Engineer: The target is glutaredoxin: MTLSCVLPHVCEALNNMAPVTIYTRDFCGYCARAKALLDMKGVDYAEYNATTTPEYRQEMIEKSGGTTFPQIFINGQHVGGCDDLHALERAGKLDAMLAG

The starting nanobody, numbered sequentially along its chain, is: DVQLVESGGGLVQPGGSLRLSCAASGFPIRDYYMGWFRQAPGKEREFIGAIFEDGGTAFYAVSEKGRFTISRDNSKNTLYLQMNSLRPEDTAVYYCAASEDDEYEAEPEEYWGQGTLVTVSS

Modelled complex:
Amino acid sequence: MTLSCVLPHVCEALNNMAPVTIYTRDFCGYCARAKALLDMKGVDYAEYNATTTPEYRQEMIEKSGGTTFPQIFINGQHVGGCDDLHALERAGKLDAMLAG
Amino acid sequence: DVQLVESGGGLVQPGGSLRLSCAASGFPIRDYYMGWFRQAPGKEREFIGAIFEDGGTAFYAVSEKGRFTISRDNSKNTLYLQMNSLRPEDTAVYYCAASEDDEYEAEPEEYWGQGTLVTVSS
Repeated sequence: MTLSCVLPHVCEALNNMAPVTIYTRDFCGYCARAKALLDMKGVDYAEYNATTTPEYRQEMIEKSGGTTFPQIFINGQHVGGCDDLHALERAGKLDAMLAG
Repeated sequence: DVQLVESGGGLVQPGGSLRLSCAASGFPIRDYYMGWFRQAPGKEREFIGAIFEDGGTAFYAVSEKGRFTISRDNSKNTLYLQMNSLRPEDTAVYYCAASEDDEYEAEPEEYWGQGTLVTVSS
């Protein structure tokens, strides 16, 4: 007997990863690389594009302390930029952070 | 010395297709993140998408909805934009750009072309 999806809202909670937000700009290769990794993990991240909404750049600086793109938050915690996200993956830590 | 020159723009009917080219001189595009932008009259410049240096992976802005394809031919030092199912709202000046793309630089150096006009009209 599998326990996979007897309770749909419980299955959604198990399949719905921790909230992920990413601050981006247009024409940013590291933003694209970070989003590609999140896409591979099946994450439905919230993207705040500072080119189309300039207020997001100041918000990013205030929340992260960083002025470069991208800046990524998992479950409300700042994890850093693209290199930091990939470092978590290489260390085998990213899946656990995304699960909550 | 460094130049990007777009070509292939013109008048096309709704539903039609058009292929834009961006020829680079003074630098090899294989070392650059290359992208396409457009600016419709009275609007801000809009990012269409970009393609990584190796030519294997392209990334598109959500608003293009799968109608555009970016490719590059590093041996011809040329970037391409294939546009299909064109609509009147695609009327704009189209620009190509090259970026050194540095995560640790807040404002990476960019090179821009002069633009080519695409008009979609009956």

Analyst: Every structure and binding effect discussed here is computed, not measured.

Engineer: What does A97W+S99Y do to the binder?

Analyst: Predicted binding is greatly reduced. Both small CDR3 residues originally rest against target F27, but the mutant has no reliable pose. Two aromatic replacements may leave too little room for that ring, though their effects can't be separated. The starting design remains the baseline.

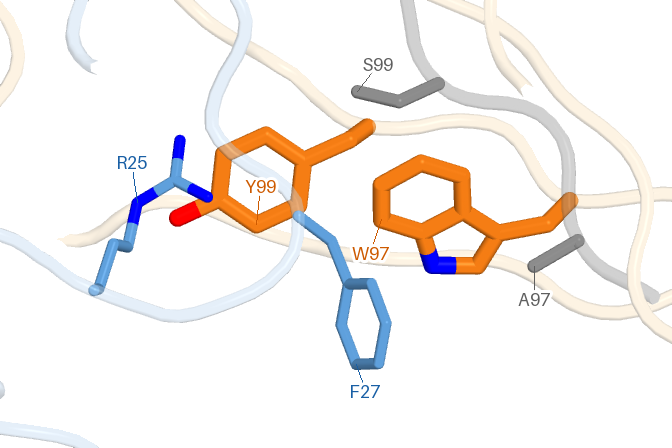
A97W+S99Y near target R25 and F27, with old side chains in gray, new ones in orange and target residues in blue. Throughout, dashed lines are the polar contacts of just the one model drawn; the text goes by what most predictions agree on, which may be fewer bonds.

Engineer: How about S99K+D101E?

Analyst: Predicted affinity rises, and this mutant becomes the baseline. Binder K99 keeps the contact with target F27 and adds a hydrogen bond to its backbone, despite lying near the target's positive R25. E101 preserves aspartate's interactions with target G29, Y30 and R33. Further along CDR3, A106 gains a backbone hydrogen bond to target R25 as P108 leaves it, and E107 forms a salt bridge with target R57. The added polar contacts plausibly help, but neither edit can be credited alone.

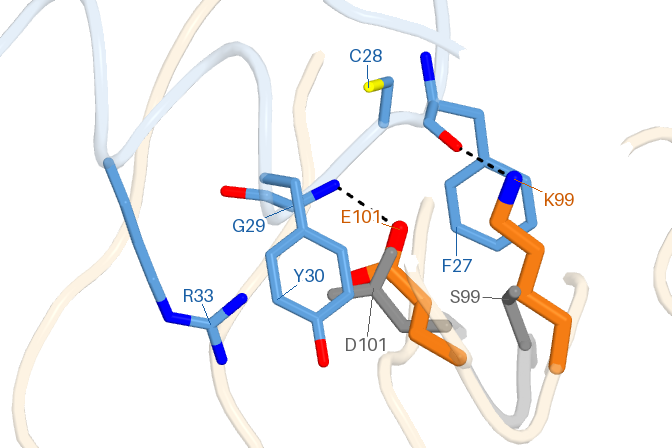
S99K+D101E with target F27, C28, G29, Y30 and R33.

Engineer: What happens with F52E+D102P?

Analyst: The predicted effect is strongly negative, with no dependable placement of the nanobody. In the baseline, CDR2's F52 covers G29, A32 and R33 on a target helix, while binder D102 only grazes target Y30. Putting charge in a packing position could be responsible, as could constraining CDR3 with proline.

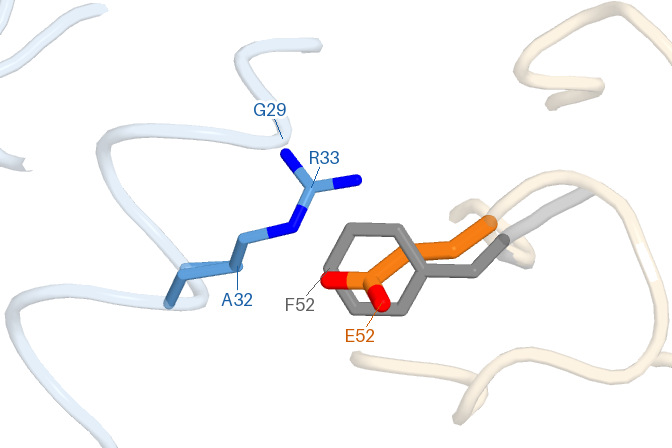
F52E overlaid on the baseline pose, beside target G29, A32 and R33.

Engineer: And A97F on its own?

Analyst: This mutant is expected to be a much weaker binder. Alanine lies against target F27, and with phenylalanine no convincing complex emerges. Both mutants with an aromatic residue here fare badly, suggesting that the binder must leave space for the target's ring.

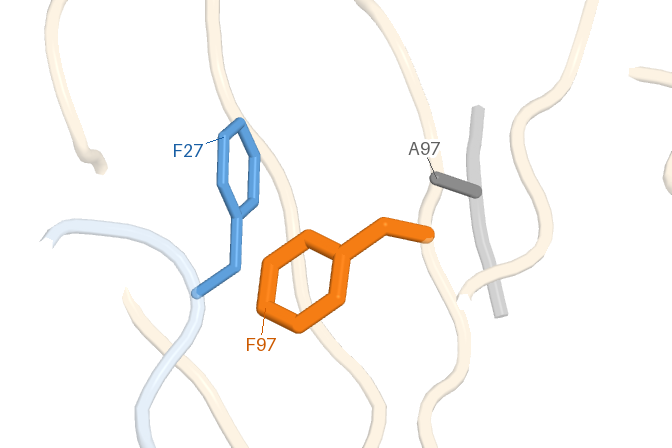
A97F beside target F27.

Engineer: What does F52L give?

Analyst: Predicted affinity falls. Leucine still meets target G29 and R33 but loses A32. It is hydrophobic too, yet its branched shape probably covers this helix less well than a flat ring.

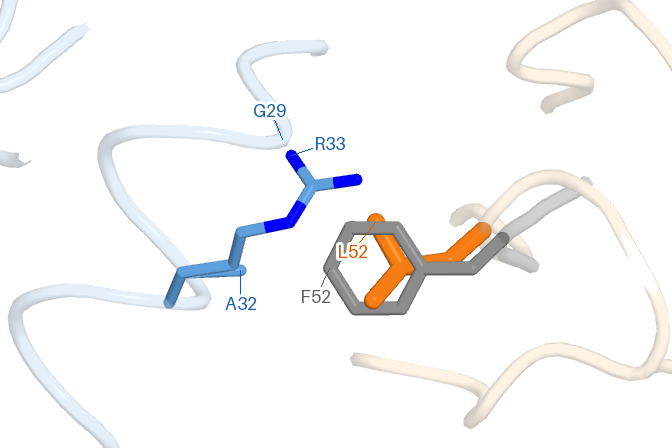
F52L with target G29, A32 and R33.

Engineer: How does Y104H compare?

Analyst: Predicted binding is essentially unchanged, so the baseline keeps tyrosine. This CDR3 residue hydrogen-bonds to target D83, whereas histidine only brushes target T68 and D83. That bond apparently contributes little.

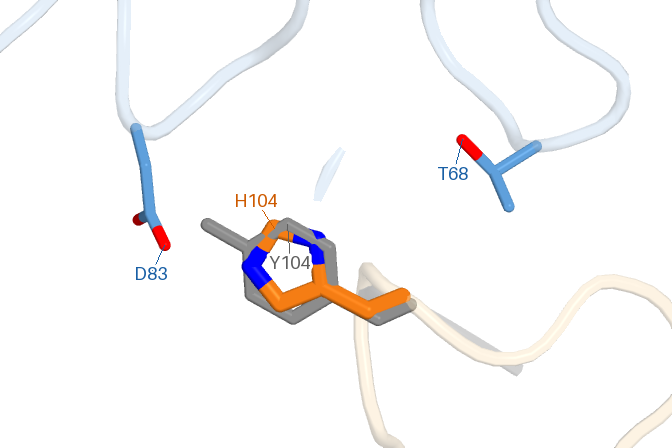
Y104H near target T68 and D83.

Engineer: What about A98W+E103I?

Analyst: The pair is predicted to be highly deleterious. Binder position 98 scarcely meets target F27 with either side chain. Binder E103, however, hydrogen-bonds to the backbone of target C82 and D83, and through its own backbone to target T68. Isoleucine still touches target Y30 and D83 but loses those bonds, and binder Y104 loses its bond too. Binder P108 returns to target R25. A carboxylate suits exposed backbone amides at the start of a helix, so its removal is a plausible cause, although A98W may contribute.

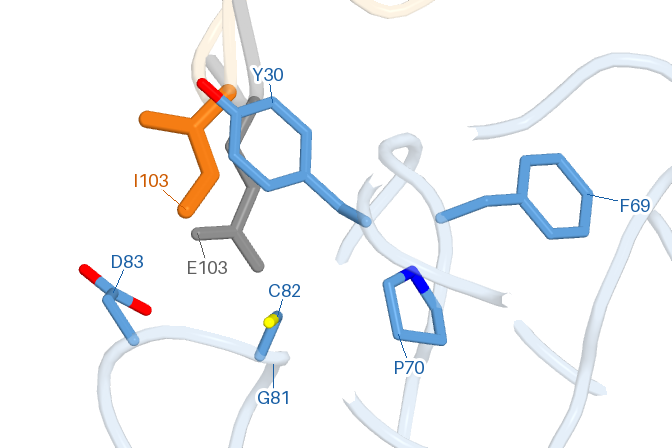
E103I among target Y30, F69, P70, G81, C82 and D83.

Engineer: What is the effect of G35W?

Analyst: Predicted affinity falls steeply. This CDR1 glycine sits at the edge of contact with target F27, and the mutant has no trustworthy pose. Tryptophan probably fills space that the target's ring needs.

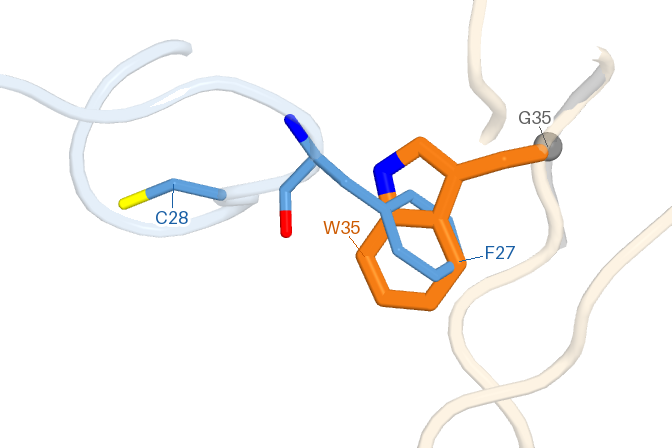
G35W overlaid on the baseline pose, with target F27 and C28.

Engineer: And D102G?

Analyst: Predicted binding is reduced. Both residues only skim target Y30, so direct contacts don't explain it. Nearby, binder E101 loses its packing against target G29, and binder Y104 its bond to target D83. Glycine may loosen the loop that positions them.

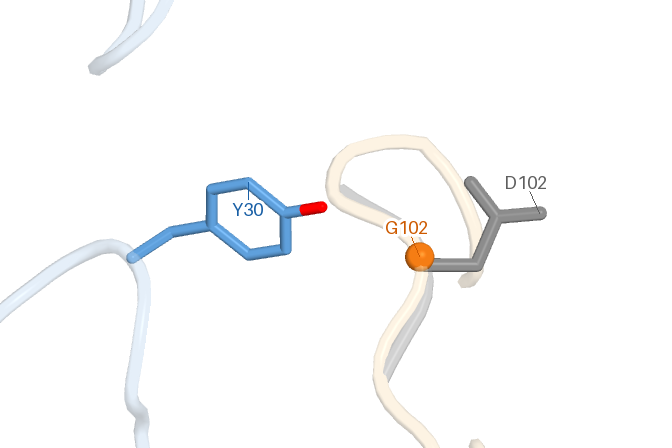
D102G near target Y30.

Engineer: How does E103W+E105N fare?

Analyst: It is expected to be a far weaker binder. Like isoleucine, tryptophan lies against target Y30 and D83 without the hydrogen bonds to T68, C82 and D83. Binder position 105 gives up only marginal contacts with target R25 and T68. Binder E110 gains a salt bridge to target R25, while binder Y104 again loses its bond. The pattern points to E103's polar contacts, without isolating them.

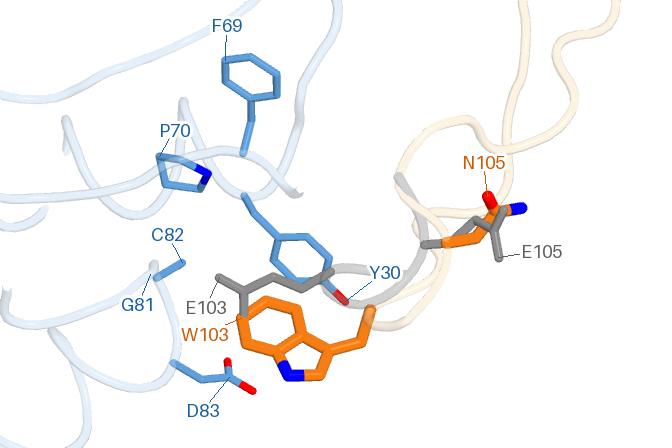
E103W+E105N with target Y30, F69, P70, G81, C82 and D83.

Engineer: What about K99M+E103W?

Analyst: The predicted effect is severely negative, and the pose is too uncertain to read contacts from. In the baseline both residues hydrogen-bond to the target's backbone, K99 at F27 and E103 at C82 and D83. Hydrophobic replacements probably remove both anchors.

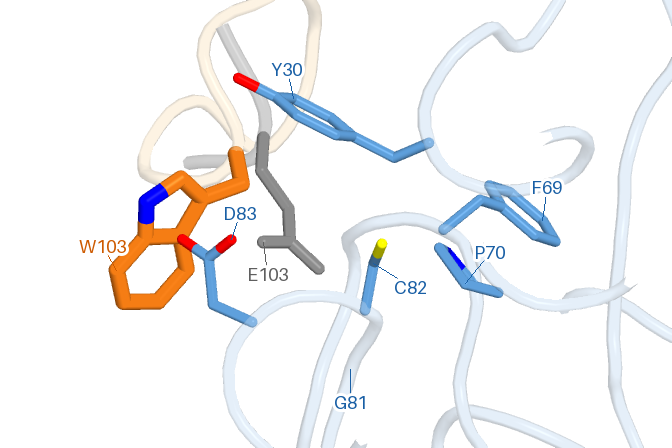
E103W among target Y30, F69, P70, G81, C82 and D83.

Engineer: What comes of E53P+A106P?

Analyst: Predicted binding is improved, and both edits join the baseline. In CDR3, P106 retains the backbone hydrogen bond to target R25 and the contact with T67, and also reaches T68. In CDR2, P53 surrenders glutamate's salt bridge with target R33 and has no lasting contact. Binder F59 gains target C28 and G29, while binder Y33 and E110 lose target C28 and F27, respectively. Proline may steady the loops or improve packing, but which edit matters is unresolved.

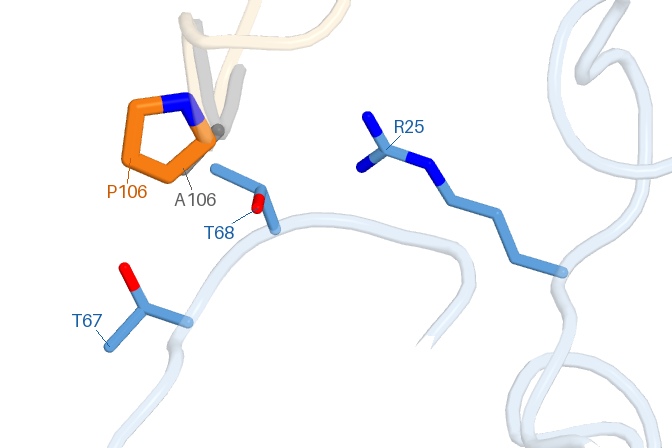
A106P beside target R25, T67 and T68.

Engineer: And Y33A+Y104F?

Analyst: That combination is predicted to be deleterious. In this baseline, CDR1's Y33 touches target G29 and hydrogen-bonds to target R33; alanine meets only target F27. Binder F104 lacks the hydroxyl for bonding to target D83. CDR2 contacts also shift: F52 trades target R33 for F27 and C28, F59 loses target C28 and G29, and D54 gains a salt bridge with target R33. Since Y104H loses the same bond with little effect, Y33A is the likelier cause, though it isn't isolated.

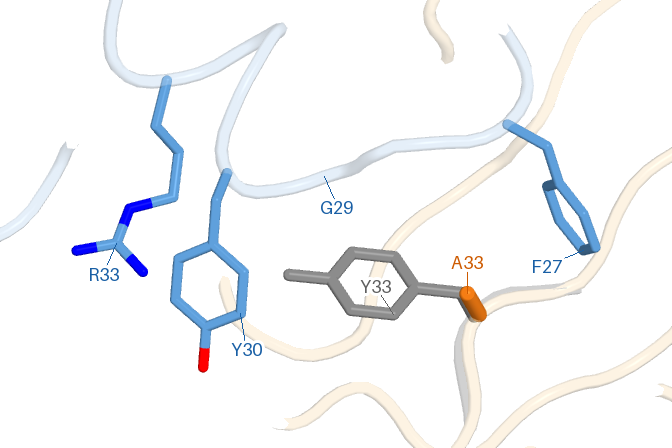
Y33A with target F27, G29, Y30 and R33.

Engineer: What does F52L do on this baseline?

Analyst: Predicted affinity falls sharply. Leucine now holds only target G29, losing both A32 and R33. New hydrogen bonds from binder Y33 and E101 to target Y30 apparently don't compensate. The further loss of helix coverage may explain the larger penalty this time.

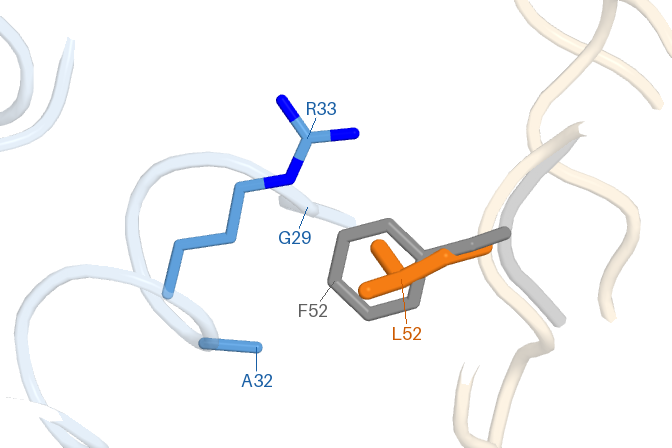
F52L beside target G29, A32 and R33.

Engineer: How about G35S?

Analyst: Predicted binding is drastically reduced. Glycine hardly contacts target F27, yet even serine leaves the complex without a credible arrangement. Together with G35W, this suggests there is no room for a side chain, or that the backbone needs glycine's freedom.

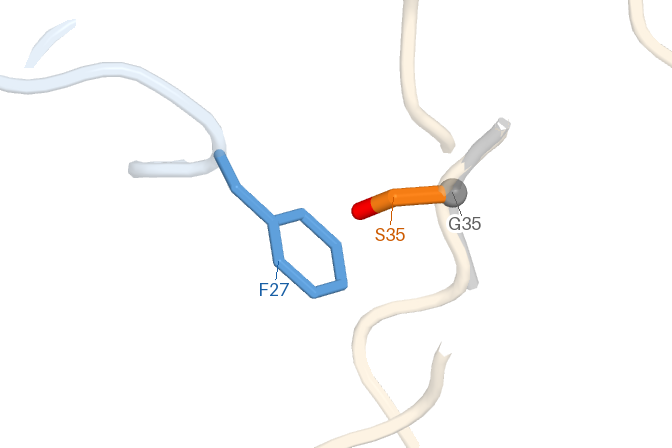
G35S overlaid on the baseline pose, next to target F27.

Engineer: What does Y33L do?

Analyst: It is predicted to be beneficial and enters the baseline. Leucine gives up tyrosine's hydrogen bond to target R33, but nestles against target F27 and C28 as well as G29. A medium-sized hydrophobic side chain seems to fit this largely nonpolar patch better than the longer tyrosine, while reaching more of it than alanine.

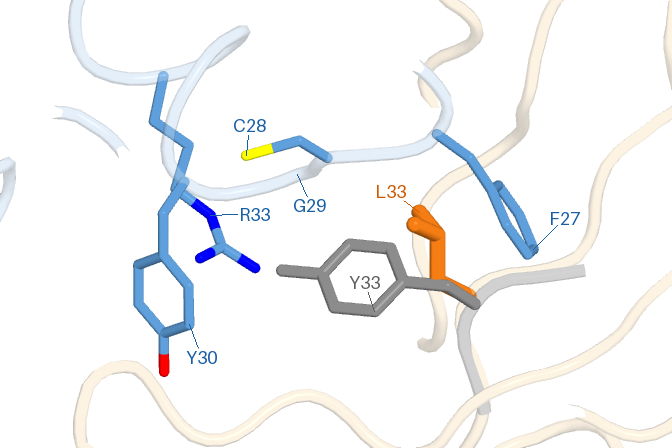
Y33L with target F27, C28, G29, Y30 and R33.

Engineer: Which design is best overall?

Analyst: The one carrying Y33L+E53P+S99K+D101E+A106P, which has a confidently modelled interface and is expected to be a much stronger binder than the start: DVQLVESGGGLVQPGGSLRLSCAASGFPIRDYLMGWFRQAPGKEREFIGAIFPDGGTAFYAVSEKGRFTISRDNSKNTLYLQMNSLRPEDTAVYYCAAKEEDEYEPEPEEYWGQGTLVTVSS

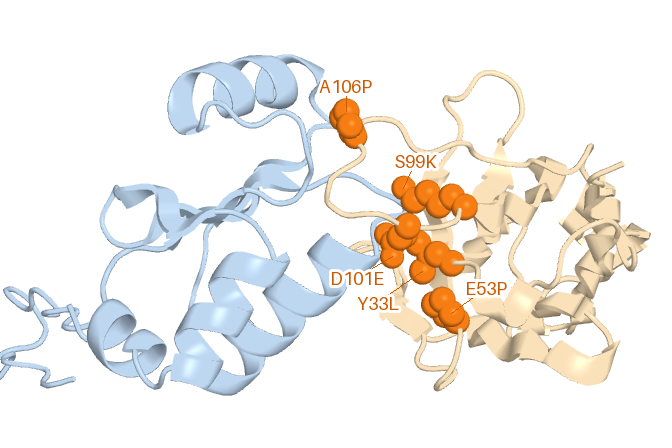
The whole final complex, with the target in pale blue, the binder in pale orange and side chains that differ from the start as orange spheres.

Engineer: So what does this target want from a binder?

Analyst: The predictions favor a roomy hydrophobic pocket for target F27, lined by binder L33, F37, F47, A50 and A97, with glycine kept at 35. They also favor an aromatic ring at binder 52, alongside F59, to cover the target helix around G29 and A32.

In CDR3, the favored design hydrogen-bonds to the target's backbone: K99 to target F27, E101 to target G29, and E103 to target C82 and D83. Binder P106 rests on target T67 and T68, and the acidic E107 pairs with target R57. The evidence for binder positions 99, 101, 103 and 106 comes only from paired edits.

The predictions argue against any side chain at binder 35, aromatic bulk at 97, replacing the ring at 52, glycine at 102 and, probably, hydrophobic residues at 103. The binder's original E53 salt bridge and Y104 hydrogen bond appear dispensable.